# Side-chain swaps in a nanobody against a bacterial HEPN domain protein

The target is a bacterial HEPN domain protein, possibly one domain of a longer chain. The site combines helices with neighboring loops and offers hydrophobic, aromatic and charged side chains.

Target sequence: MSEQVEKWLLKAEHDLIVARNESKIEGAPTDVICFHCQQAVEKYLKAFLTHHQVDMRRTHNIAELLTLCIEKDRDFEELKKRRIYELTIYAVQVRYPDDFYIPSPEETTEALTMAEYTRAFVMRKLS

Starting nanobody: QVQLVESGGGLVQAGGSLRLSCTASGRGFTVLIMAWFRQAPGKEREFLATVNWFNGRTYYMDSVKGRFTISRDKGKNTVYLQMDSLKPEDTAVYYCTAIAVSPDVSDYWGQGTQVTVSS

Computed backbone of the complex, before any changes:
């Protein structure tokens, strides 16, 4: 496993650790939890693409990264079925003082589930 | 590139209703959120309501909660704002917005539609 792949995995693990820890705190900010879930998933996909030396310089979101992963390994269709590309909504920064989206507890649980599933999936592919 | 076109504005008596529509068009985009804002003369732009494009979950500012309803039709790439029990204070230009991927996550704004509520 290359040094660059290990760096992507480490950064993804850090995002997931933050999301898990915040999810255990009553009243924790669900937008922050879901943001880190989104970041983790993106970095796990980047780790896979880096391992296979796929050019991802023109990608800007999970859906584009996932398309490249599927072209390399059709098993990634399973992540598409789980709708992991929907996590991109949580990368949106608040653009106006009054304009925000606060994820529900159910959406937060789903985001965590998607991130944990993606982690397990990618780690199996890299092993 | 995403273009947003609002319709449905106009003049209405206090207590009346209007339904605004906004359609997103273009190539190579995916909508994440659509929302409505308004701007009254001499005031800052005010957020009103938003809808998550995937699951349909909505959020409203207290000033319009219970009177305004946001909804979407994914098949038509269209968001609606049903405005009931309108007040003169609702007089403003209403803007449709979208946060979409094309290819980066960006904000897109319509040109606005005038709503005038007479007493």
């Amino acid at each position: 496993m290359s040094e660059q792949v290990e760096k992507w995995l480490l950064k993804a693990e850090h995002d997931l650790i933050v999301a898990r820890n915040e999810s255990k705190i009553e009243g924790a900010p669900t937008d922050v939890i879901c943001f880190h879930c989104q970041q983790a998933v993106e970095k796990y996909l980047k780790a896979f693409l880096t391992h296979h030396q796929v050019d991802m310089r023109r990608t800007h979101n999970i859906a584009e990264l996932l398309t490249l992963c599927i072209e390399k390994d059709r098993d990634f269709e399973e992540l598409k079925k789980r709708r992991i590309y929907e996590l991109t909504i949580y990368a949106v920064q608040v653009r106006y003082p009054d304009d925000f989206y606060i994820p529900s507890p159910e959406e937060t649980t789903e985001a965590l589930t998607m991130a944990e599933y993606t982690r397990a999936f990618v780690m199996r592919k890299l092993s | 590139q995403v273009q947003l076109v609002e319709s449905g504005g106009g003049l209405v008596q206090a207590g009346g209703s209007l339904r605004l529509s906004c359609t997103a068009s273009g190539r190579g985009f995916t909508v994440l959120i659509m929302a409505w804002f308004r701007q009254a003369p001499g005031k800052e732009r005010e957020f009103l309501a938003t809808v998550n494009w995937f699951n349909g979950r909505t959020y409203y500012m207290d000033s319009v909660k219970g009177r305004f309803t946001i909804s979407r039709d994914k098949g038509k790439n269209t968001v609606y704002l049903q405005m009931d029990s309108l007040k003169p204070e609702d007089t403003a230009v209403y803007y449709c917005t979208a946060i979409a991927v094309s290819p980066d996550v960006s904000d897109y704004w319509g040109q606005g539609t005038q709503v005038t509520v007479s007493s």

Numbering runs sequentially along each chain. All structures here are computer predictions, and each outcome is a calculated assessment of the interface, not a measurement. Each variant is built on and compared with the incumbent, the best design so far. The first incumbent is the starting nanobody, which has no reliably predicted binding pose.

## L32->I

What happens when a CDR1 side chain branches closer to the backbone? Binder L32 has no dependable contacts to begin with. The variant performs about level with the incumbent in silico and is not kept. I32 rests against target T88 and I89, but that brings no evident advantage.

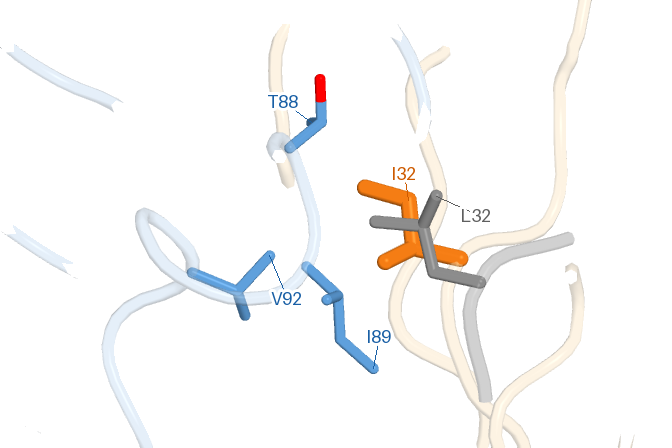
L32->I near target T88, I89 and V92, with the old side chain gray, the new one orange and target residues blue. These views use one predicted model apiece and draw its polar contacts as dashes; the discussion ignores those that don't recur across predictions.

## R57->W

How does a large aromatic compare with arginine in CDR2? With the pose unsettled, binder R57 has no assigned partners. Tryptophan is predicted to diminish binding, and the pose stays uncertain. Losing the charge or flexibility of arginine may be the cost.

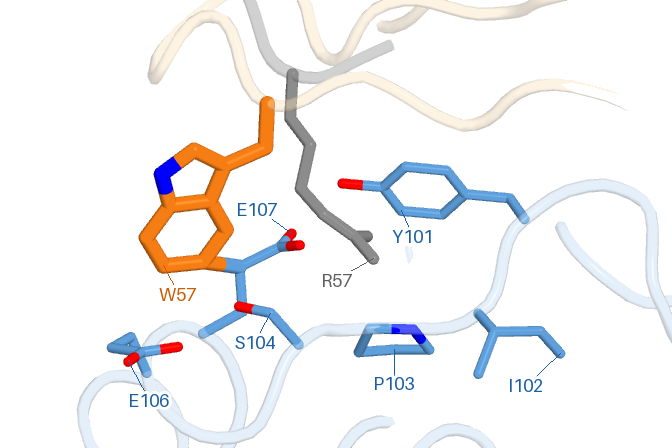
R57->W near target Y101, I102, S104 and E107.

## R57->P

What about proline at the same unplaced position? This variant underperforms in silico and yields no trustworthy pose. Proline constrains the backbone and, like tryptophan, lacks arginine's charged tip, either of which could matter.

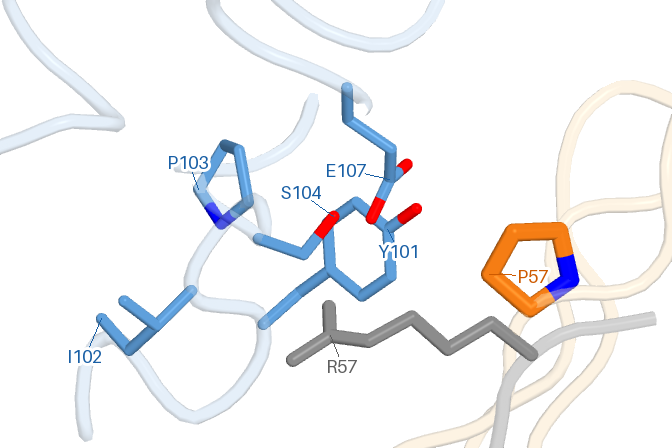
R57->P near target Y101, I102, S104 and E107.

## I33->T

Does a small polar residue suit CDR1? Binder I33 has no established contacts. Threonine underperforms in silico, again without a clear pose. It keeps the branched shape but offers less hydrophobic surface, a possible reason.

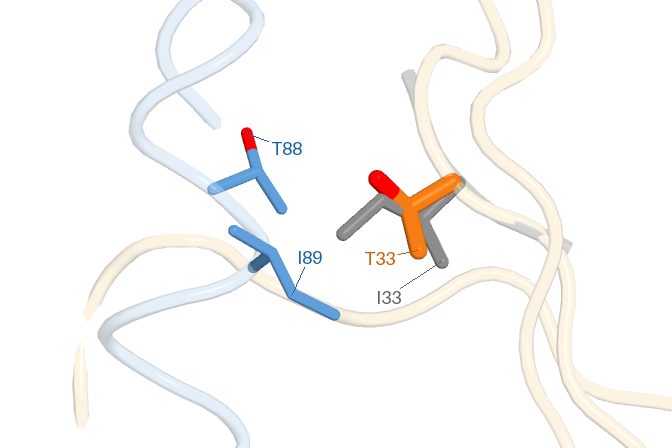
I33->T near target T88 and I89, with the old binder laid onto the new pose.

## N52->G

What follows from removing a CDR2 side chain? The partners of binder N52 are unknown at this stage. Glycine is predicted to diminish binding, and placement remains doubtful. It may forfeit hydrogen bonds or make the loop too flexible.

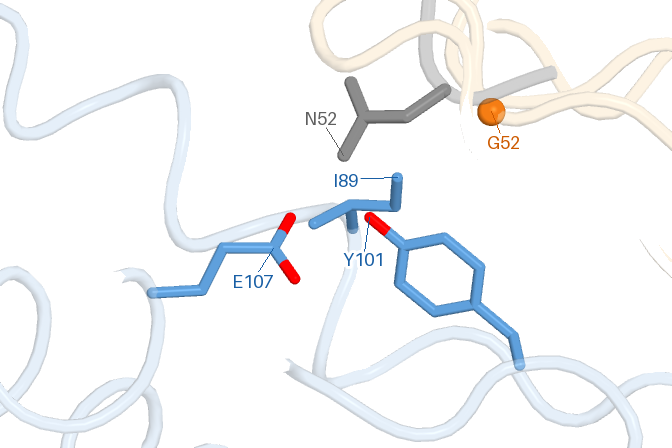
N52->G near target I89, Y101 and E107.

## N55->W

How does added bulk fare nearby? Binder N55 also lacks known partners. The tryptophan variant underperforms in silico. No firm pose emerges, so contacts cannot explain the result.

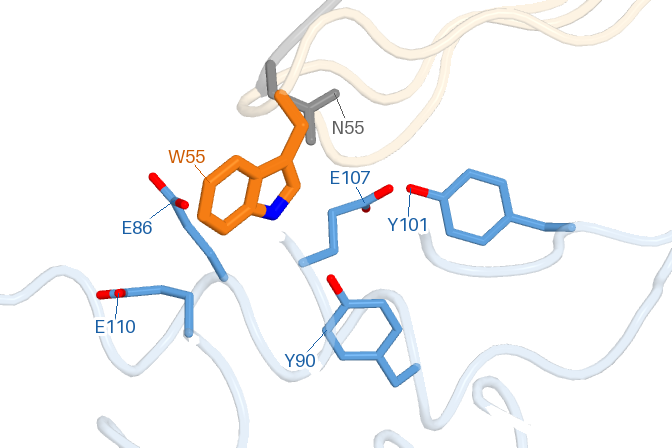
N55->W near target E86, Y90, Y101 and E107.

## I33->V

What if binder I33, still unplaced, shrinks but stays hydrophobic? The swap is predicted to diminish binding and leaves the pose unresolved. Valine and threonine are both shorter than isoleucine, suggesting that reach matters here.

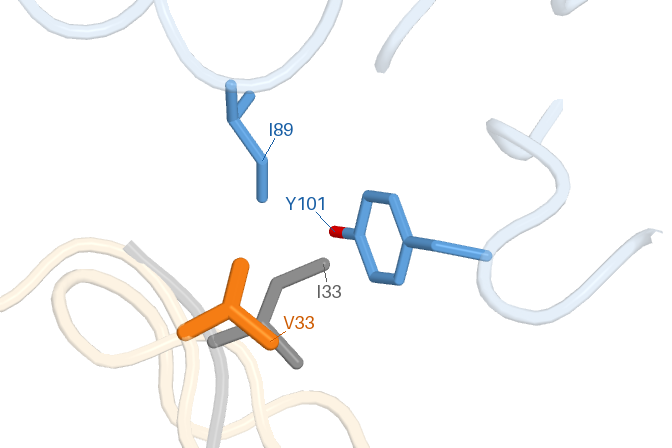
I33->V near target I89 and Y101.

## I99->Y

How does a phenol ring do in CDR3? Binder I99 has no reliable contacts yet. With tyrosine, the design underperforms in silico. Its placement is too uncertain to show why.

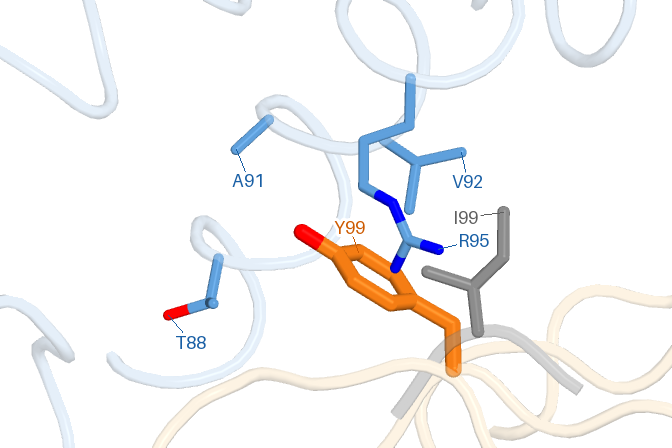
I99->Y near target T88, A91, V92 and R95.

## D107->F

What comes of trading a CDR3 acid for an aromatic? Binder D107 has no defined partner. Predicted binding is essentially unchanged, so the starting nanobody remains the incumbent. F107 lies against target Y96, apparently without net benefit.

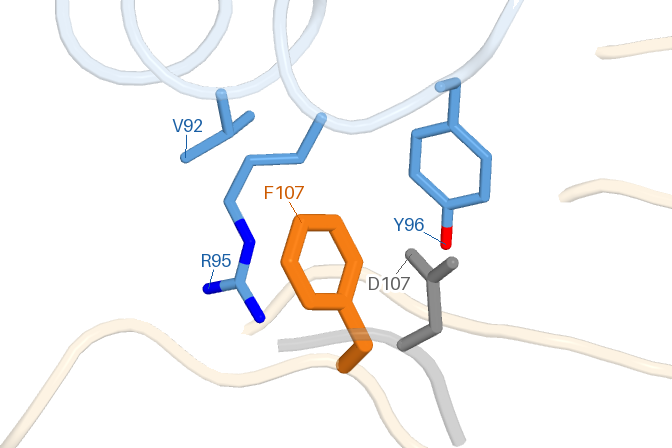
D107->F near target V92, R95 and Y96.

## P103->H

What does histidine do in place of a CDR3 proline? Binder P103 has no contacts that can be trusted. The variant outperforms the incumbent in silico and replaces it.

H103 sits against target R58 and H60 and hydrogen-bonds to target E64 and the backbone of R58. Its own backbone bonds to target N61. Proline has neither a polar side chain nor a backbone NH, so histidine plausibly anchors the loop on this polar patch.

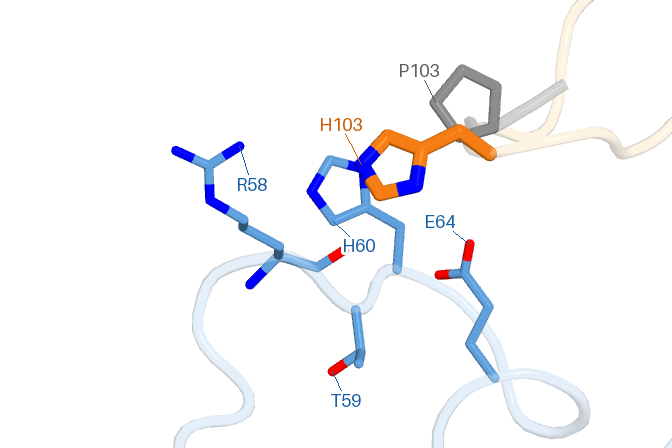
P103->H near target R58, T59, H60 and E64.

## F54->L

How does an aliphatic residue compare with a CDR2 ring? In the new incumbent, binder F54 leans on target E86. Leucine is predicted to diminish binding sharply, and the pose becomes unreliable. The broad, flat ring may provide packing that leucine cannot.

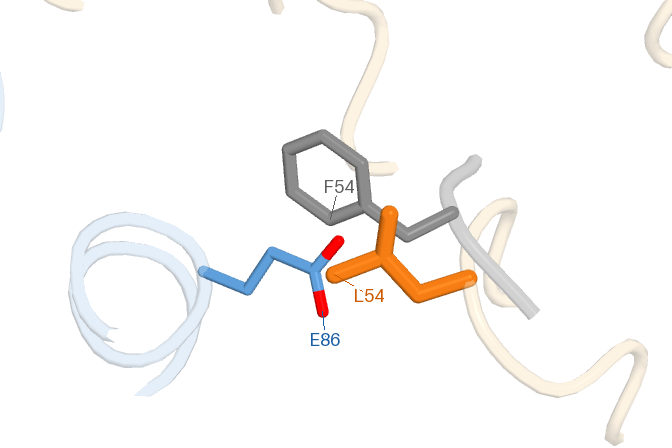
F54->L near target E86.

## I33->L

What if the branch point moves outward at position 33? Binder I33 now touches target I89 and F100. Leucine is predicted to boost binding and is carried forward.

L33 keeps both contacts and adds target Y101. Elsewhere, binder Y59 meets target F100, and binder H103 meets target T59. Leucine's shape probably fills this hydrophobic patch better, consistent with the poorer showing of the shorter threonine and valine in the starting design.

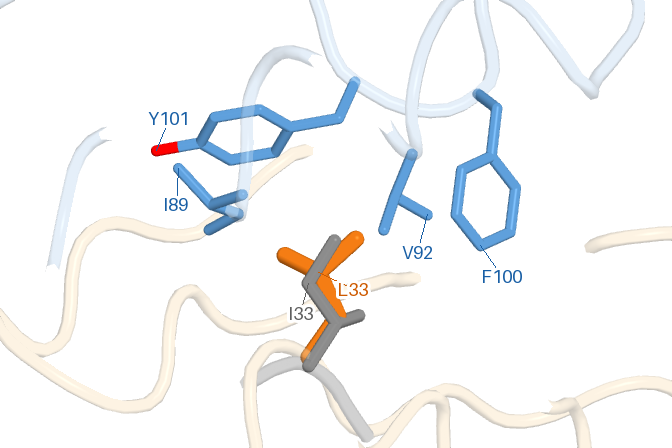
I33->L near target I89, V92, F100 and Y101.

## R57->K

Are two positive residues interchangeable here? Binder R57 forms a salt bridge with target E107, hydrogen-bonds to target Y101 and the backbone of I102, and touches target S104. Lysine underperforms by a wide margin in silico, and no dependable pose survives.

Charge alone seems insufficient. Arginine's guanidinium group can engage several partners at once, a network that lysine, tryptophan and proline are all unlikely to reproduce.

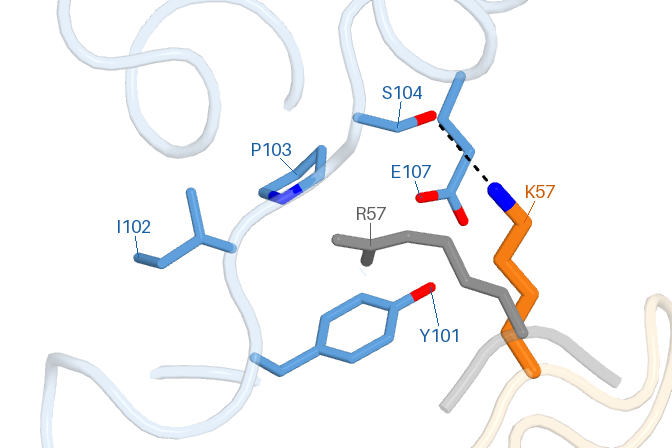
R57->K near target Y101, I102, S104 and E107.

## I99->W

How does a double ring fare in CDR3? Binder I99 nestles against target V92, Y96 and F100. The tryptophan variant outperforms in silico and becomes the incumbent.

W99 retains the packing with target V92 and F100, though not Y96, while binder F54 gains target I89. The broad indole may cover this surface more fully. Tyrosine fared worse than isoleucine, albeit in the unsettled starting design, so aromatic character alone may not be enough.

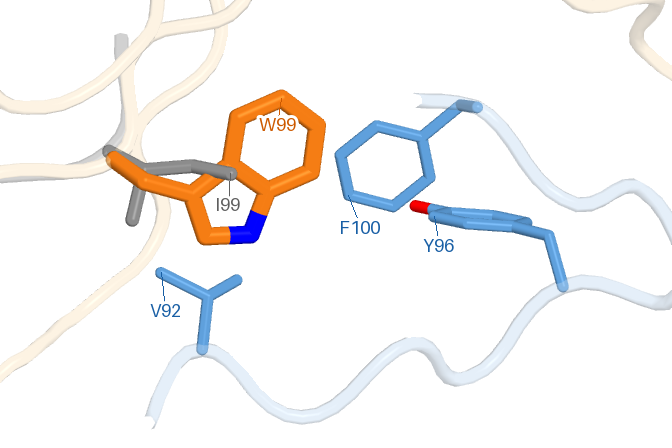
I99->W near target V92, Y96 and F100.

## F54->R

What does a positive charge do beside a target glutamate? Binder F54 lies against target E86 and I89. Arginine is predicted to diminish binding greatly.

R54 forms salt bridges with target E86 and E110, but comes close to the like-charged target R83 and loses I89. Other packing disappears too: binder N52 with target I89, binder Y59 with target Y101, and binder V101 with target N61. Binder V105 does gain target T88. As with leucine, the missing ring is a likely cause, perhaps compounded here by repulsion.

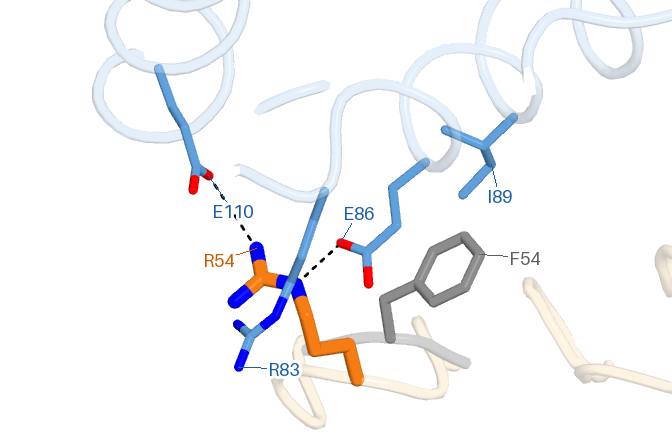
F54->R near target R83, E86, I89 and E110.

## V31->L

What does a longer side chain do at this CDR1 position? Binder V31 makes no persistent contact with the target. Leucine outperforms it in silico and is kept.

L31 has no lasting target contact either, but binder V101 now reaches target T88. An indirect effect on loop arrangement is possible, though the contacts do not establish it.

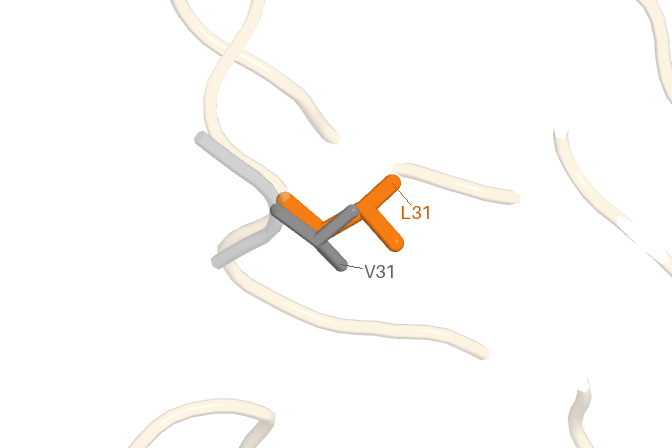
V31->L, with no target residue close enough to be drawn.

## What this target wants from a binder

The best design carries V31->L/I33->L/I99->W/P103->H. It far outperforms the starting nanobody in silico, and its interface is predicted with confidence.

Final nanobody: QVQLVESGGGLVQAGGSLRLSCTASGRGFTLLLMAWFRQAPGKEREFLATVNWFNGRTYYMDSVKGRFTISRDKGKNTVYLQMDSLKPEDTAVYYCTAWAVSHDVSDYWGQGTQVTVSS

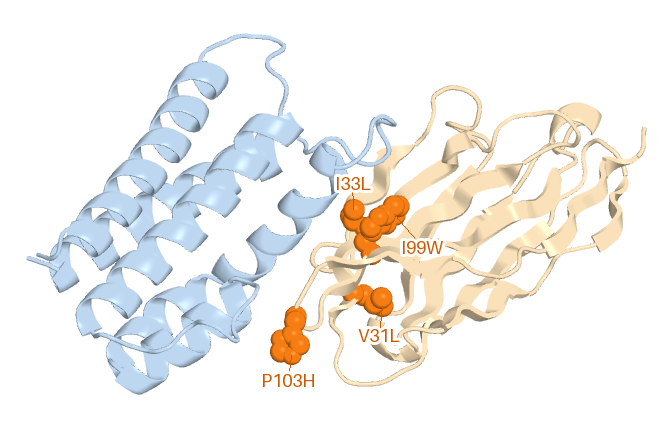
The final complex, with the target pale blue, the binder pale orange and side chains that differ from the start as orange spheres.

The predictions favor hydrophobic coverage of target I89, V92, F100 and Y101. Leucine suits binder position 33, and tryptophan suits 99, where it also hydrogen-bonds to target Y96 in the final model. Binder L32, F47 and Y59 extend this packing, while phenylalanine is preferred at 54, against target E86 and I89. Leucine at 31 appears to help indirectly.

On either side, the models favor specific polar groups. Arginine at binder 57 ties together target Y101, I102 and E107, and the asparagines at binder 52 and 55 also hydrogen-bond to target E107. Histidine at binder 103 engages target H60, N61 and E64, supported by binder S102 and D104.

The predictions argue against shortening binder residue 33, removing the ring at 54, or replacing arginine at 57, even with lysine. Glycine at 52, tryptophan at 55 and tyrosine at 99 are also disfavored, though each was tried only before the pose settled. Extra contacts, even salt bridges, need not improve predicted binding when existing packing is lost.